# Nanobody variants against a Bacteroidota N-acetylglutamate synthase

The target was N-acetylglutamate synthase from Bacteroidota.

Target sequence: MINYNNKVFVPLSNSENGEVDLSMRFVYQQTGNIVTSTYSGGRIRAGHLIALVDEQGNLDMRYHQVNDKGEITTGICKSTPEQLPNGKIRMHEKWQWTSGDQSEGESLLEEL

Starting nanobody: QVQLVESGGGMVQPGGSLRLSCAASGFTPKPAVDSWVRRAPGKGPEWVSDIIRIVGKTYYADSVKGRFTISRDNAKNTLYLQMNSLKPEDTALYYCVKKYYDGDQFVVSWGQGTQVTVSS

A model of the two together, with the target as the first chain:
Amino acid sequence: MINYNNKVFVPLSNSENGEVDLSMRFVYQQTGNIVTSTYSGGRIRAGHLIALVDEQGNLDMRYHQVNDKGEITTGICKSTPEQLPNGKIRMHEKWQWTSGDQSEGESLLEEL
Amino acid sequence: QVQLVESGGGMVQPGGSLRLSCAASGFTPKPAVDSWVRRAPGKGPEWVSDIIRIVGKTYYADSVKGRFTISRDNAKNTLYLQMNSLKPEDTALYYCVKKYYDGDQFVVSWGQGTQVTVSS
């Protein structure tokens, strides 16, 4: 079972309609089957996510954040972990805004 | 799900070169990770190389670093593995692997493999 506690993830790619910048860092905290992170950077002034972790390490995630226009944006995300040969984790993400135009996107992140 | 067909394998002497190709059908533009994985006789699968399609970042197993080069031709929807300075220990069945979302479902697709044999 993957333990996300204190793991740092960096974005490798994101769809153009997202707010995440590739220079950002996401530090995950985990208690039981709950993962959280507070983050900022790029177009995001303040962001927060919460997720449930299943037995395979998949995350069922909700996020909310304040962007550089002062708007609150919200979304859902499914994250699928891939264990790399060096023991690090790559996360495959499918997300959808639940605010604004409700568009979808995809992203890849890797553990530092 | 995409269909993957590898080609370009064969027999070569130590020190030789081969270029493997993997043609994909049913491709849609999405972030994906393309990989080469090999299986030597009597052994389990061994990861060889990754390329992250949209950004072009590449990764290699230590055993092949400096000798193998992964690349993509996005227009042809084709993944390549250039294998130089081949050694007998590179003898294996080489698989093309693609990892992606198909709608809401995460999918790992494998080809049937192409045989590489390195012997004197």
């Amino acid at each position: 079972m993957i333990n996300y506690n204190n793991k740092v993830f960096v974005p490798l790619s994101n769809s153009e309609n997202g707010e995440v910048d590739l220079s950002m860092r996401f530090v995950y905290q985990q208690t039981g089957n709950i993962v959280t992170s507070t983050y900022s950077g790029g177009r995001i002034r303040a962001g927060h996510l919460i997720a449930l972790v299943d037995e395979q390490g998949n995350l069922d995630m909700r996020y909310h954040q304040v962007n550089d226009k002062g708007e609150i944006t919200t979304g859902i995300c499914k994250s699928t972990p891939e264990q790399l040969p060096n023991g690090k984790i790559r996360m495959h993400e499918k997300w959808q805004w639940t605010s604004g135009d409700q568009s979808e996107g995809e992203s890849l992140l890797e553990e530092l | 799900q995409v269909q993957l067909v590898e080609s370009g394998g064969g027999m070569v002497q130590p020190g030789g070169s081969l270029r493997l190709s993997c043609a994909a059908s049913g491709f849609t533009p999405k972030p994906a990770v393309d990989s080469w994985v090999r299986r030597a006789p009597g052994k389990g699968p061994e990861w060889v190389s990754d390329i992250i399609r949209i950004v072009g970042k590449t990764y290699y197993a230590d055993s092949v670093k400096g000798r193998f080069t992964i690349s993509r031709d996005n227009a042809k929807n084709t993944l390549y593995l250039q294998m130089n300075s081949l050694k007998p220990e590179d003898t294996a069945l080489y698989y093309c692997v693609k990892k992606y979302y198909d709608g809401d479902q995460f999918v790992v697709s494998w080809g049937q493999g192409t045989q590489v044999t390195v012997s004197s």

All structures and binding effects described here came from computation, and none was measured experimentally.

## V33->W

In the starting nanobody, V33 of CDR1 rested against target R90, H92 and L108. The first candidate replaced it with tryptophan, and predicted binding was weaker. No reliable bound structure emerged, so new contacts could not be assigned. The indole was probably too bulky for a space that accommodated valine. The starting design remained the running best.

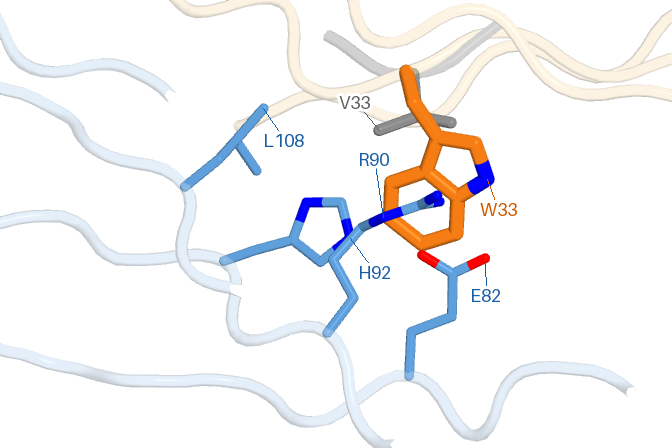
V33->W laid onto the starting pose near target E82, R90, H92 and L108, with the old side chain in gray, the new one in orange and target residues in blue. Throughout, dashed lines are the polar contacts of just the one model drawn; the description keeps to bonds found in a majority of the models.

## K30->D, I52->R and Y101->I

This candidate carried a mutation in each CDR. Binder K30 lay against target E106, while I52 only grazed target L12, R90, L108 and E110. Binder Y101 covered target H92, E93 and K94 and hydrogen-bonded to T80 and the backbone of K78 and H92.

Predicted affinity fell, and the nanobody could not be placed with confidence. Aspartate near target E106 and arginine near target R90 may have introduced repulsion, and isoleucine removed a well-connected ring, but these effects could not be separated. None of the mutations was kept.

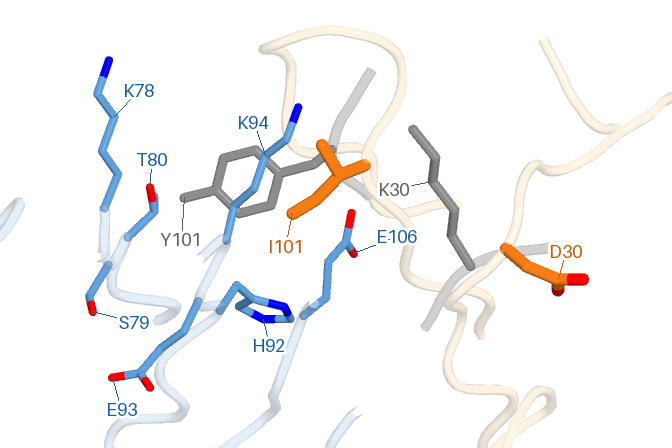
Y101->I and K30->D, shown with target K78, T80, H92, E93, K94 and E106.

## K57->F

Binder K57 in CDR2 made only glancing contact with target L12. With phenylalanine there, predicted binding was weaker, and the mutation was dropped. The model gave no dependable pose, and the marginal original contact did not explain the loss.

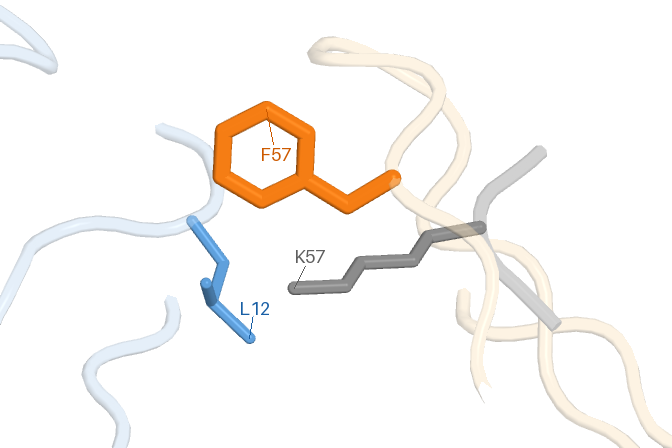
K57->F beside target L12.

## V33->F

Phenylalanine next replaced the CDR1 valine that touched target R90, H92 and L108. Predicted affinity fell below that of the running best, and the binding mode became uncertain. As with tryptophan, an aromatic ring probably needed more room than the site offered. Valine was retained.

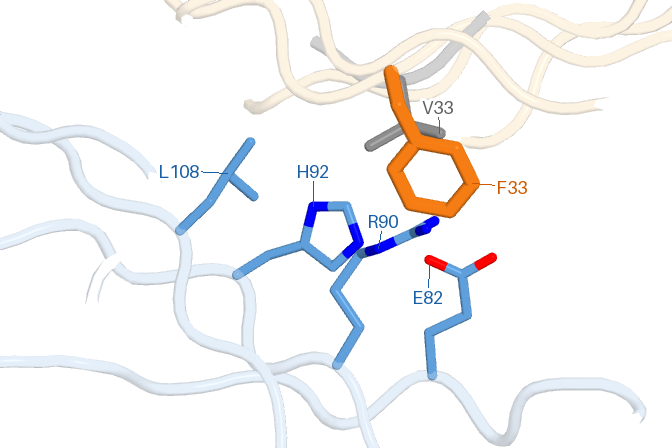
V33->F superimposed on the starting pose, with target E82, R90, H92 and L108.

## D104->G

In CDR3, binder D104 formed a salt bridge with target K94. Its replacement by glycine weakened predicted binding and left no trustworthy complex. Loss of the charge pair could have been responsible, as could the extra flexibility that glycine gives a loop. Aspartate stayed.

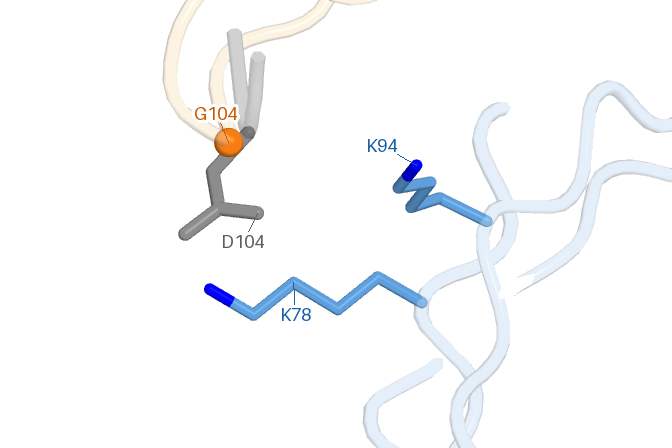
D104->G near target K78 and K94.

## F106->H

This candidate put histidine in place of CDR3 residue F106, whose ring sat against target T80 and H92. Predicted affinity fell, with no pose firm enough to interpret. Histidine is aromatic but smaller and more polar, and it may have covered this patch less effectively. The running best was unchanged.

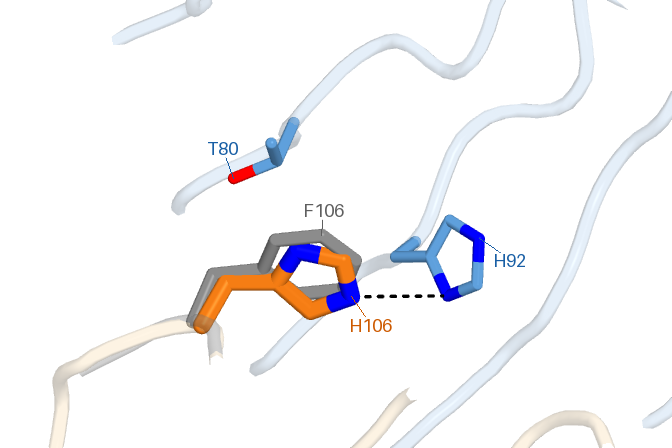
F106->H with target T80 and H92.

## Y101->I

Here the CDR3 tyrosine was changed to isoleucine on its own. It had lain across target H92, E93 and K94, with hydrogen bonds to T80 and the backbone of K78 and H92. Predicted binding was weaker, and the candidate was set aside. Its contacts could not be established, but a short, branched side chain seemed unlikely to span the target strands as a large, flat ring did.

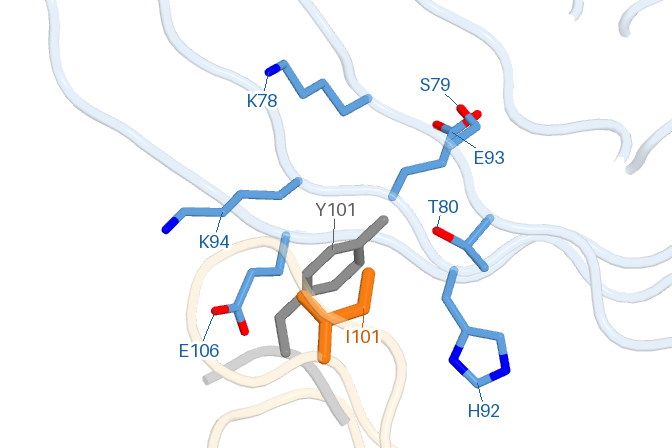
Y101->I among target K78, T80, H92, E93 and K94.

## F106->L

Leucine was substituted for binder F106, the CDR3 contact with target T80 and H92. The result was a fall in predicted affinity and an unresolved pose, so phenylalanine was kept. Taken with the histidine variant, this suggested that neither hydrophobicity nor aromaticity sufficed alone, and that the patch preferred a broad nonpolar ring.

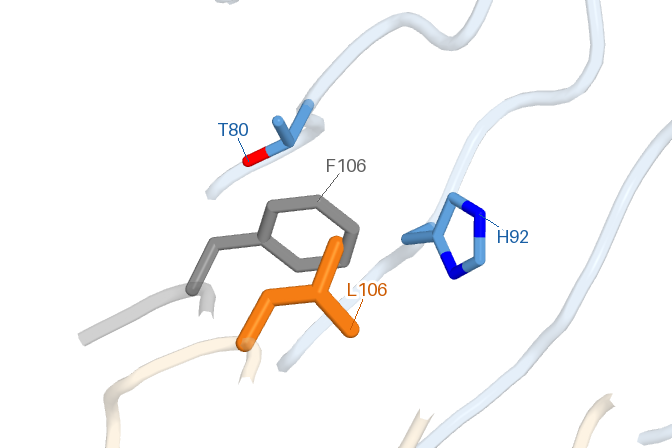
L106 in place of binder F106, next to target T80 and H92.

## Y59->S

Binder Y59 in CDR2 both leaned on target E110 and hydrogen-bonded to it. Shortening it to serine gave weaker predicted binding, and tyrosine was retained. No convincing complex was obtained. Serine also has a hydroxyl, but it probably could not reach the glutamate or replace the ring's contact surface.

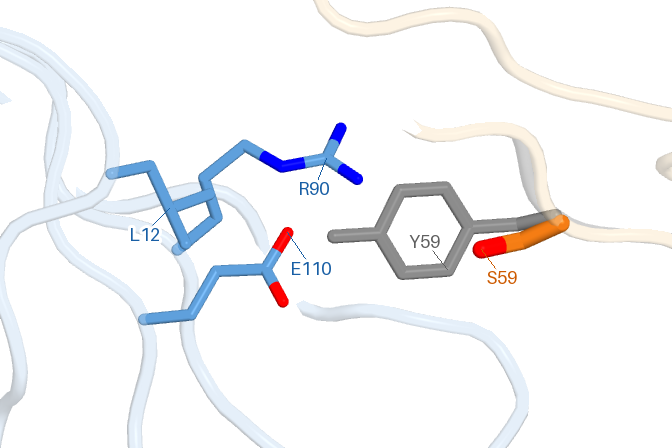
Y59->S overlaid on the starting pose, with target L12, R90 and E110.

## V33->I, D50->A and Y101->F

Binder V33 contacted target R90, H92 and L108. In CDR2, D50 formed a salt bridge with target R90 while lying close to the like-charged target E82. Binder Y101 spanned target H92 to K94 and made hydrogen bonds to T80 and the K78 and H92 backbone.

When all three were mutated, predicted affinity fell and the bound orientation was unclear. The candidate added bulk at position 33 and removed both a charge and the tyrosine hydroxyl, any of which could have mattered. It was not carried forward.

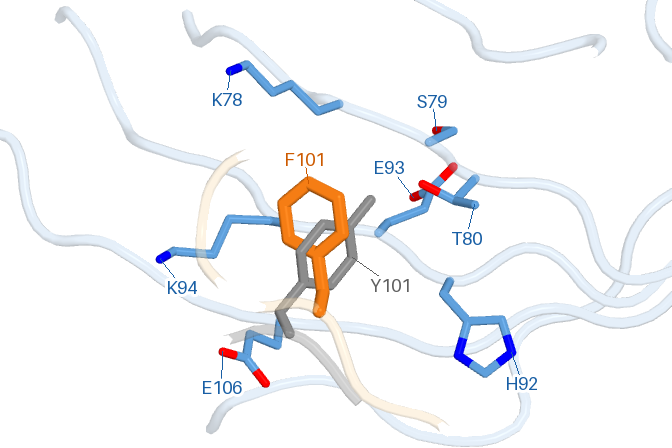
Y101->F from this candidate, laid onto the starting pose near target K78, T80, H92, E93 and K94.

## K99->Y

Tyrosine replaced CDR3 residue K99, which ran alongside target E82 and formed a salt bridge with it. Predicted binding was weaker, without a reliable pose, and the starting design was still the running best. A neutral ring could not reproduce the charge pair, and losing the lysine may also have left the repulsion between binder D50 and target E82 uncompensated.

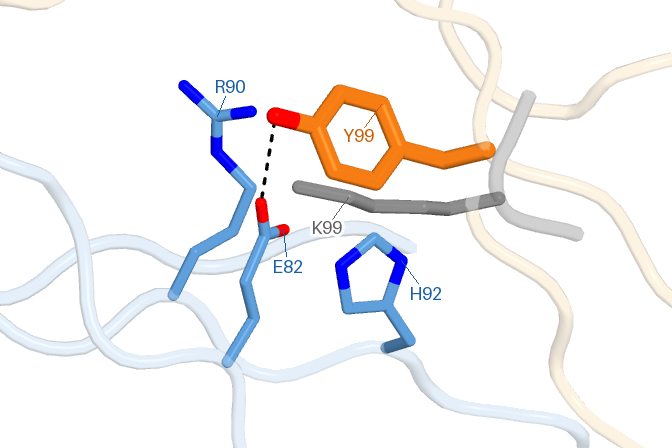
K99->Y with target E82, R90 and H92.

## P31->F

Binder P31 in CDR1 touched only target E106. On its mutation to phenylalanine, predicted affinity rose sharply.

F31 kept the contact with target E106 and extended to S13, N14, S15, S107 and L108. The ring apparently filled a surface that proline could not reach, bridging two segments far apart in the target sequence. Release of proline's backbone constraint may also have helped. This candidate became the running best.

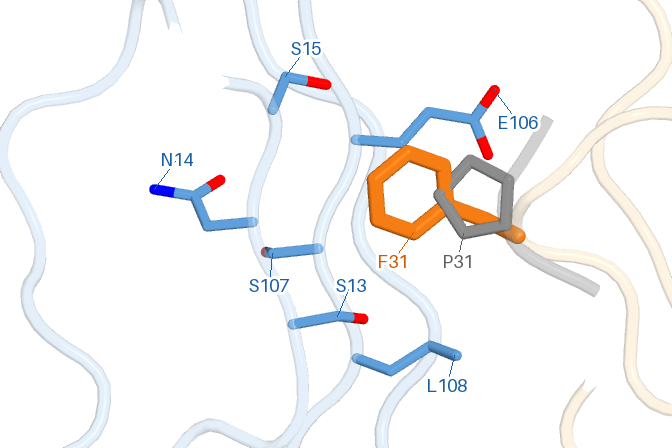
P31->F amid target S13, N14, S15, E106, S107 and L108.

## P29->S

In the design carrying F31, the nearby CDR1 residue P29 had no consistent contact with the target. Serine at this position made predicted binding stronger. S29 formed a hydrogen bond to target E106, whose carboxylate is a good acceptor for a hydroxyl. That bond plausibly accounted for the gain, perhaps aided by a more adaptable loop. The running best now carried S29 and F31.

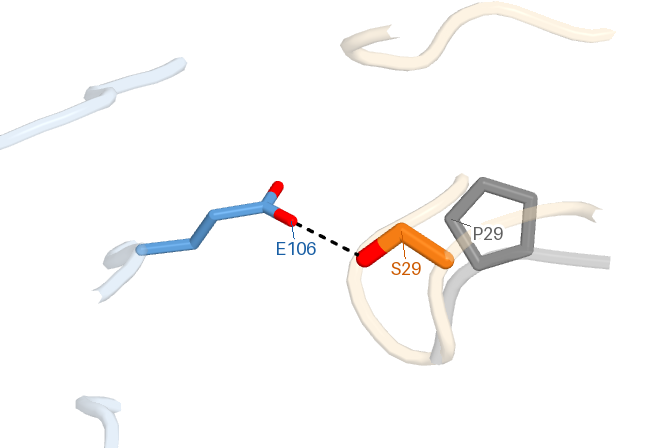
P29->S beside target E106.

## V33->Q

In the running best, binder V33 sat against target R90 and H92. Glutamine was introduced, and predicted affinity fell steeply.

Q33 nevertheless preserved both contacts and added hydrogen bonds to target E82, R90 and H92, so the contacts alone did not explain the result. Fitting in a longer side chain and stripping water from its amide may have cost more than the bonds returned. A size limit would also agree with the tryptophan and phenylalanine results. Valine was kept.

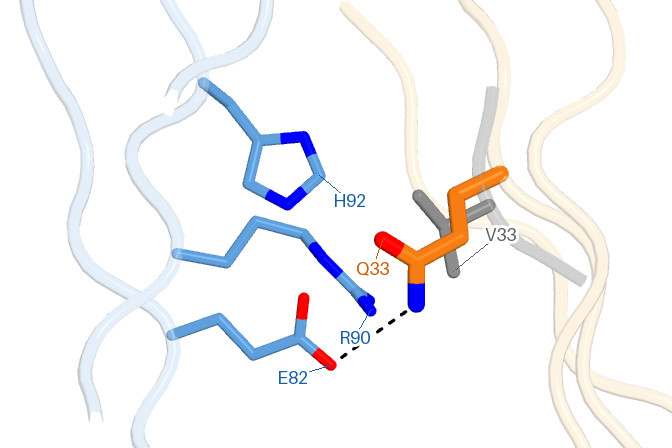
V33->Q with target E82, R90 and H92.

## D50->Q

This mutation neutralized the CDR2 aspartate that paired with target R90 and lay near the negative charge of target E82. Predicted binding was much weaker. Q50 hydrogen-bonded to both target residues, and the like-charge pairing was gone, but so was the salt bridge. The attraction to R90 was probably worth more than relief from E82, although glutamine's extra length could also have contributed. D50 remained in the running best.

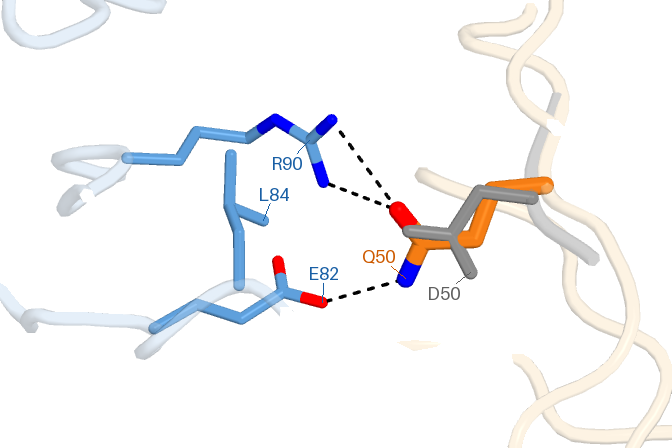
D50->Q near target E82, L84 and R90.

## F31->R

Arginine replaced binder F31, which in the running best contacted target S13, N14, S15, E106 and S107. Predicted affinity fell.

R31 lay along target S13, N14, S15, E106 and L108, with hydrogen bonds to S13, S15 and the backbone of N14 and E106. Despite these bonds, a flexible, charged side chain probably paid more to become ordered and partly buried than a rigid ring did. The mutation was not retained.

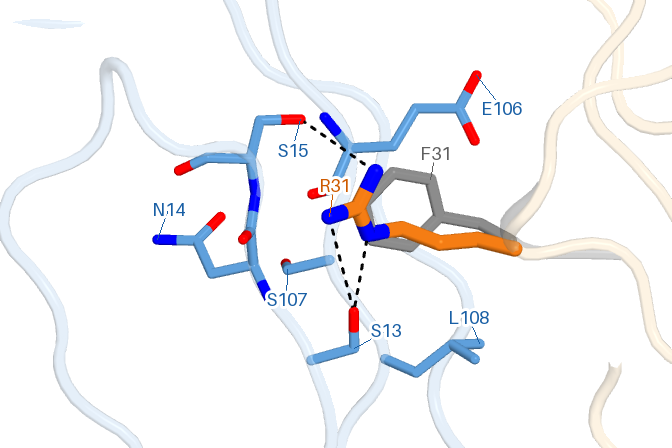
F31->R surrounded by target S13, N14, S15, E106, S107 and L108.

## S29->T, F31->Y and Y101->W

This candidate combined two CDR1 mutations with one in CDR3. Binder S29 had hydrogen-bonded to target E106, and F31 had covered target S13 to S15, E106 and S107. Binder Y101 had rested on target H92 to K94, bonding to T80 and the backbone of K78 and H92. Predicted binding was stronger, and all three mutations entered the running best.

T29 kept the hydrogen bond to target E106 and also packed against it. Y31 lay on target S13, N14 and E106 and gained hydrogen bonds to S15 and the backbone of N14 and S15. W101 gave up the tyrosine's hydrogen bonds but spread across target K78, T80, H92, E93, K94 and E106. The backbone hydrogen bond from binder G103 to target K94 was also lost. Broader packing and the new CDR1 bonds presumably outweighed these losses, but no single mutation could be credited.

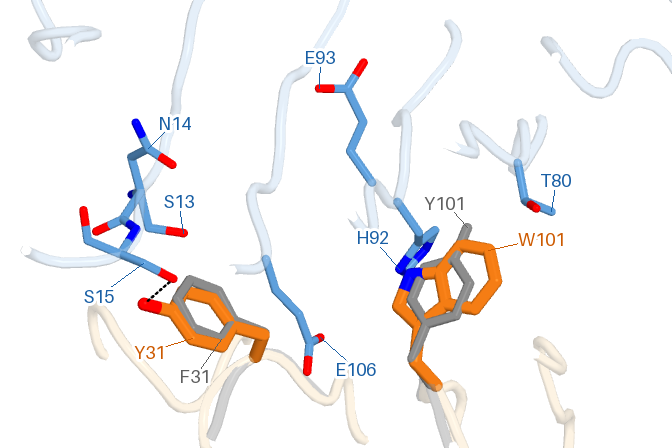
Y101->W and F31->Y, shown with target S13, N14, S15, T80, H92, E93 and E106.

## The design with P29->T, P31->Y and Y101->W

The last candidate ranked highest overall. Its predicted binding was far stronger than that of the starting nanobody, and its interface was modelled with confidence.

Final sequence: QVQLVESGGGMVQPGGSLRLSCAASGFTTKYAVDSWVRRAPGKGPEWVSDIIRIVGKTYYADSVKGRFTISRDNAKNTLYLQMNSLKPEDTALYYCVKKYWDGDQFVVSWGQGTQVTVSS

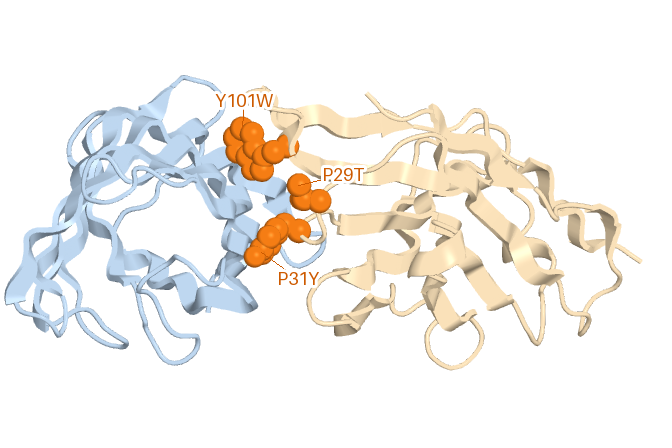
The whole final complex, with the target in pale blue, the nanobody in pale orange and the mutated side chains T29, Y31 and W101 as orange spheres.

## What the predictions favored

The predictions favored aromatic side chains laid over a largely polar surface of target strands. Binder position 31 gave the clearest gain, with a ring between target S13 to S15 and E106. A small hydroxyl-bearing residue at position 29 suited target E106. Position 101 favored a large aromatic over target H92 to K94, position 106 phenylalanine against target T80 and H92, and position 59 a tyrosine reaching target E110.

Among the charged contacts, binder D50 and K99 were best left paired with target R90 and E82, with a compact valine nearby at position 33. The final model also showed a salt bridge from binder K30 to target E16, and contacts from binder W47, I52 and I54 to target P85, R90 and S13, respectively, although none of these was tested in isolation.

Changes to avoid, by these predictions, were larger residues at position 33, loss of the rings at 31, 59, 101 or 106, and removal of the charges at 50, 99 or 104. Mutations that left no reliable pose gave only indirect evidence of cause. Additional hydrogen bonds were no guarantee of improvement, since Q33, Q50 and R31 all formed new ones while predicted affinity fell.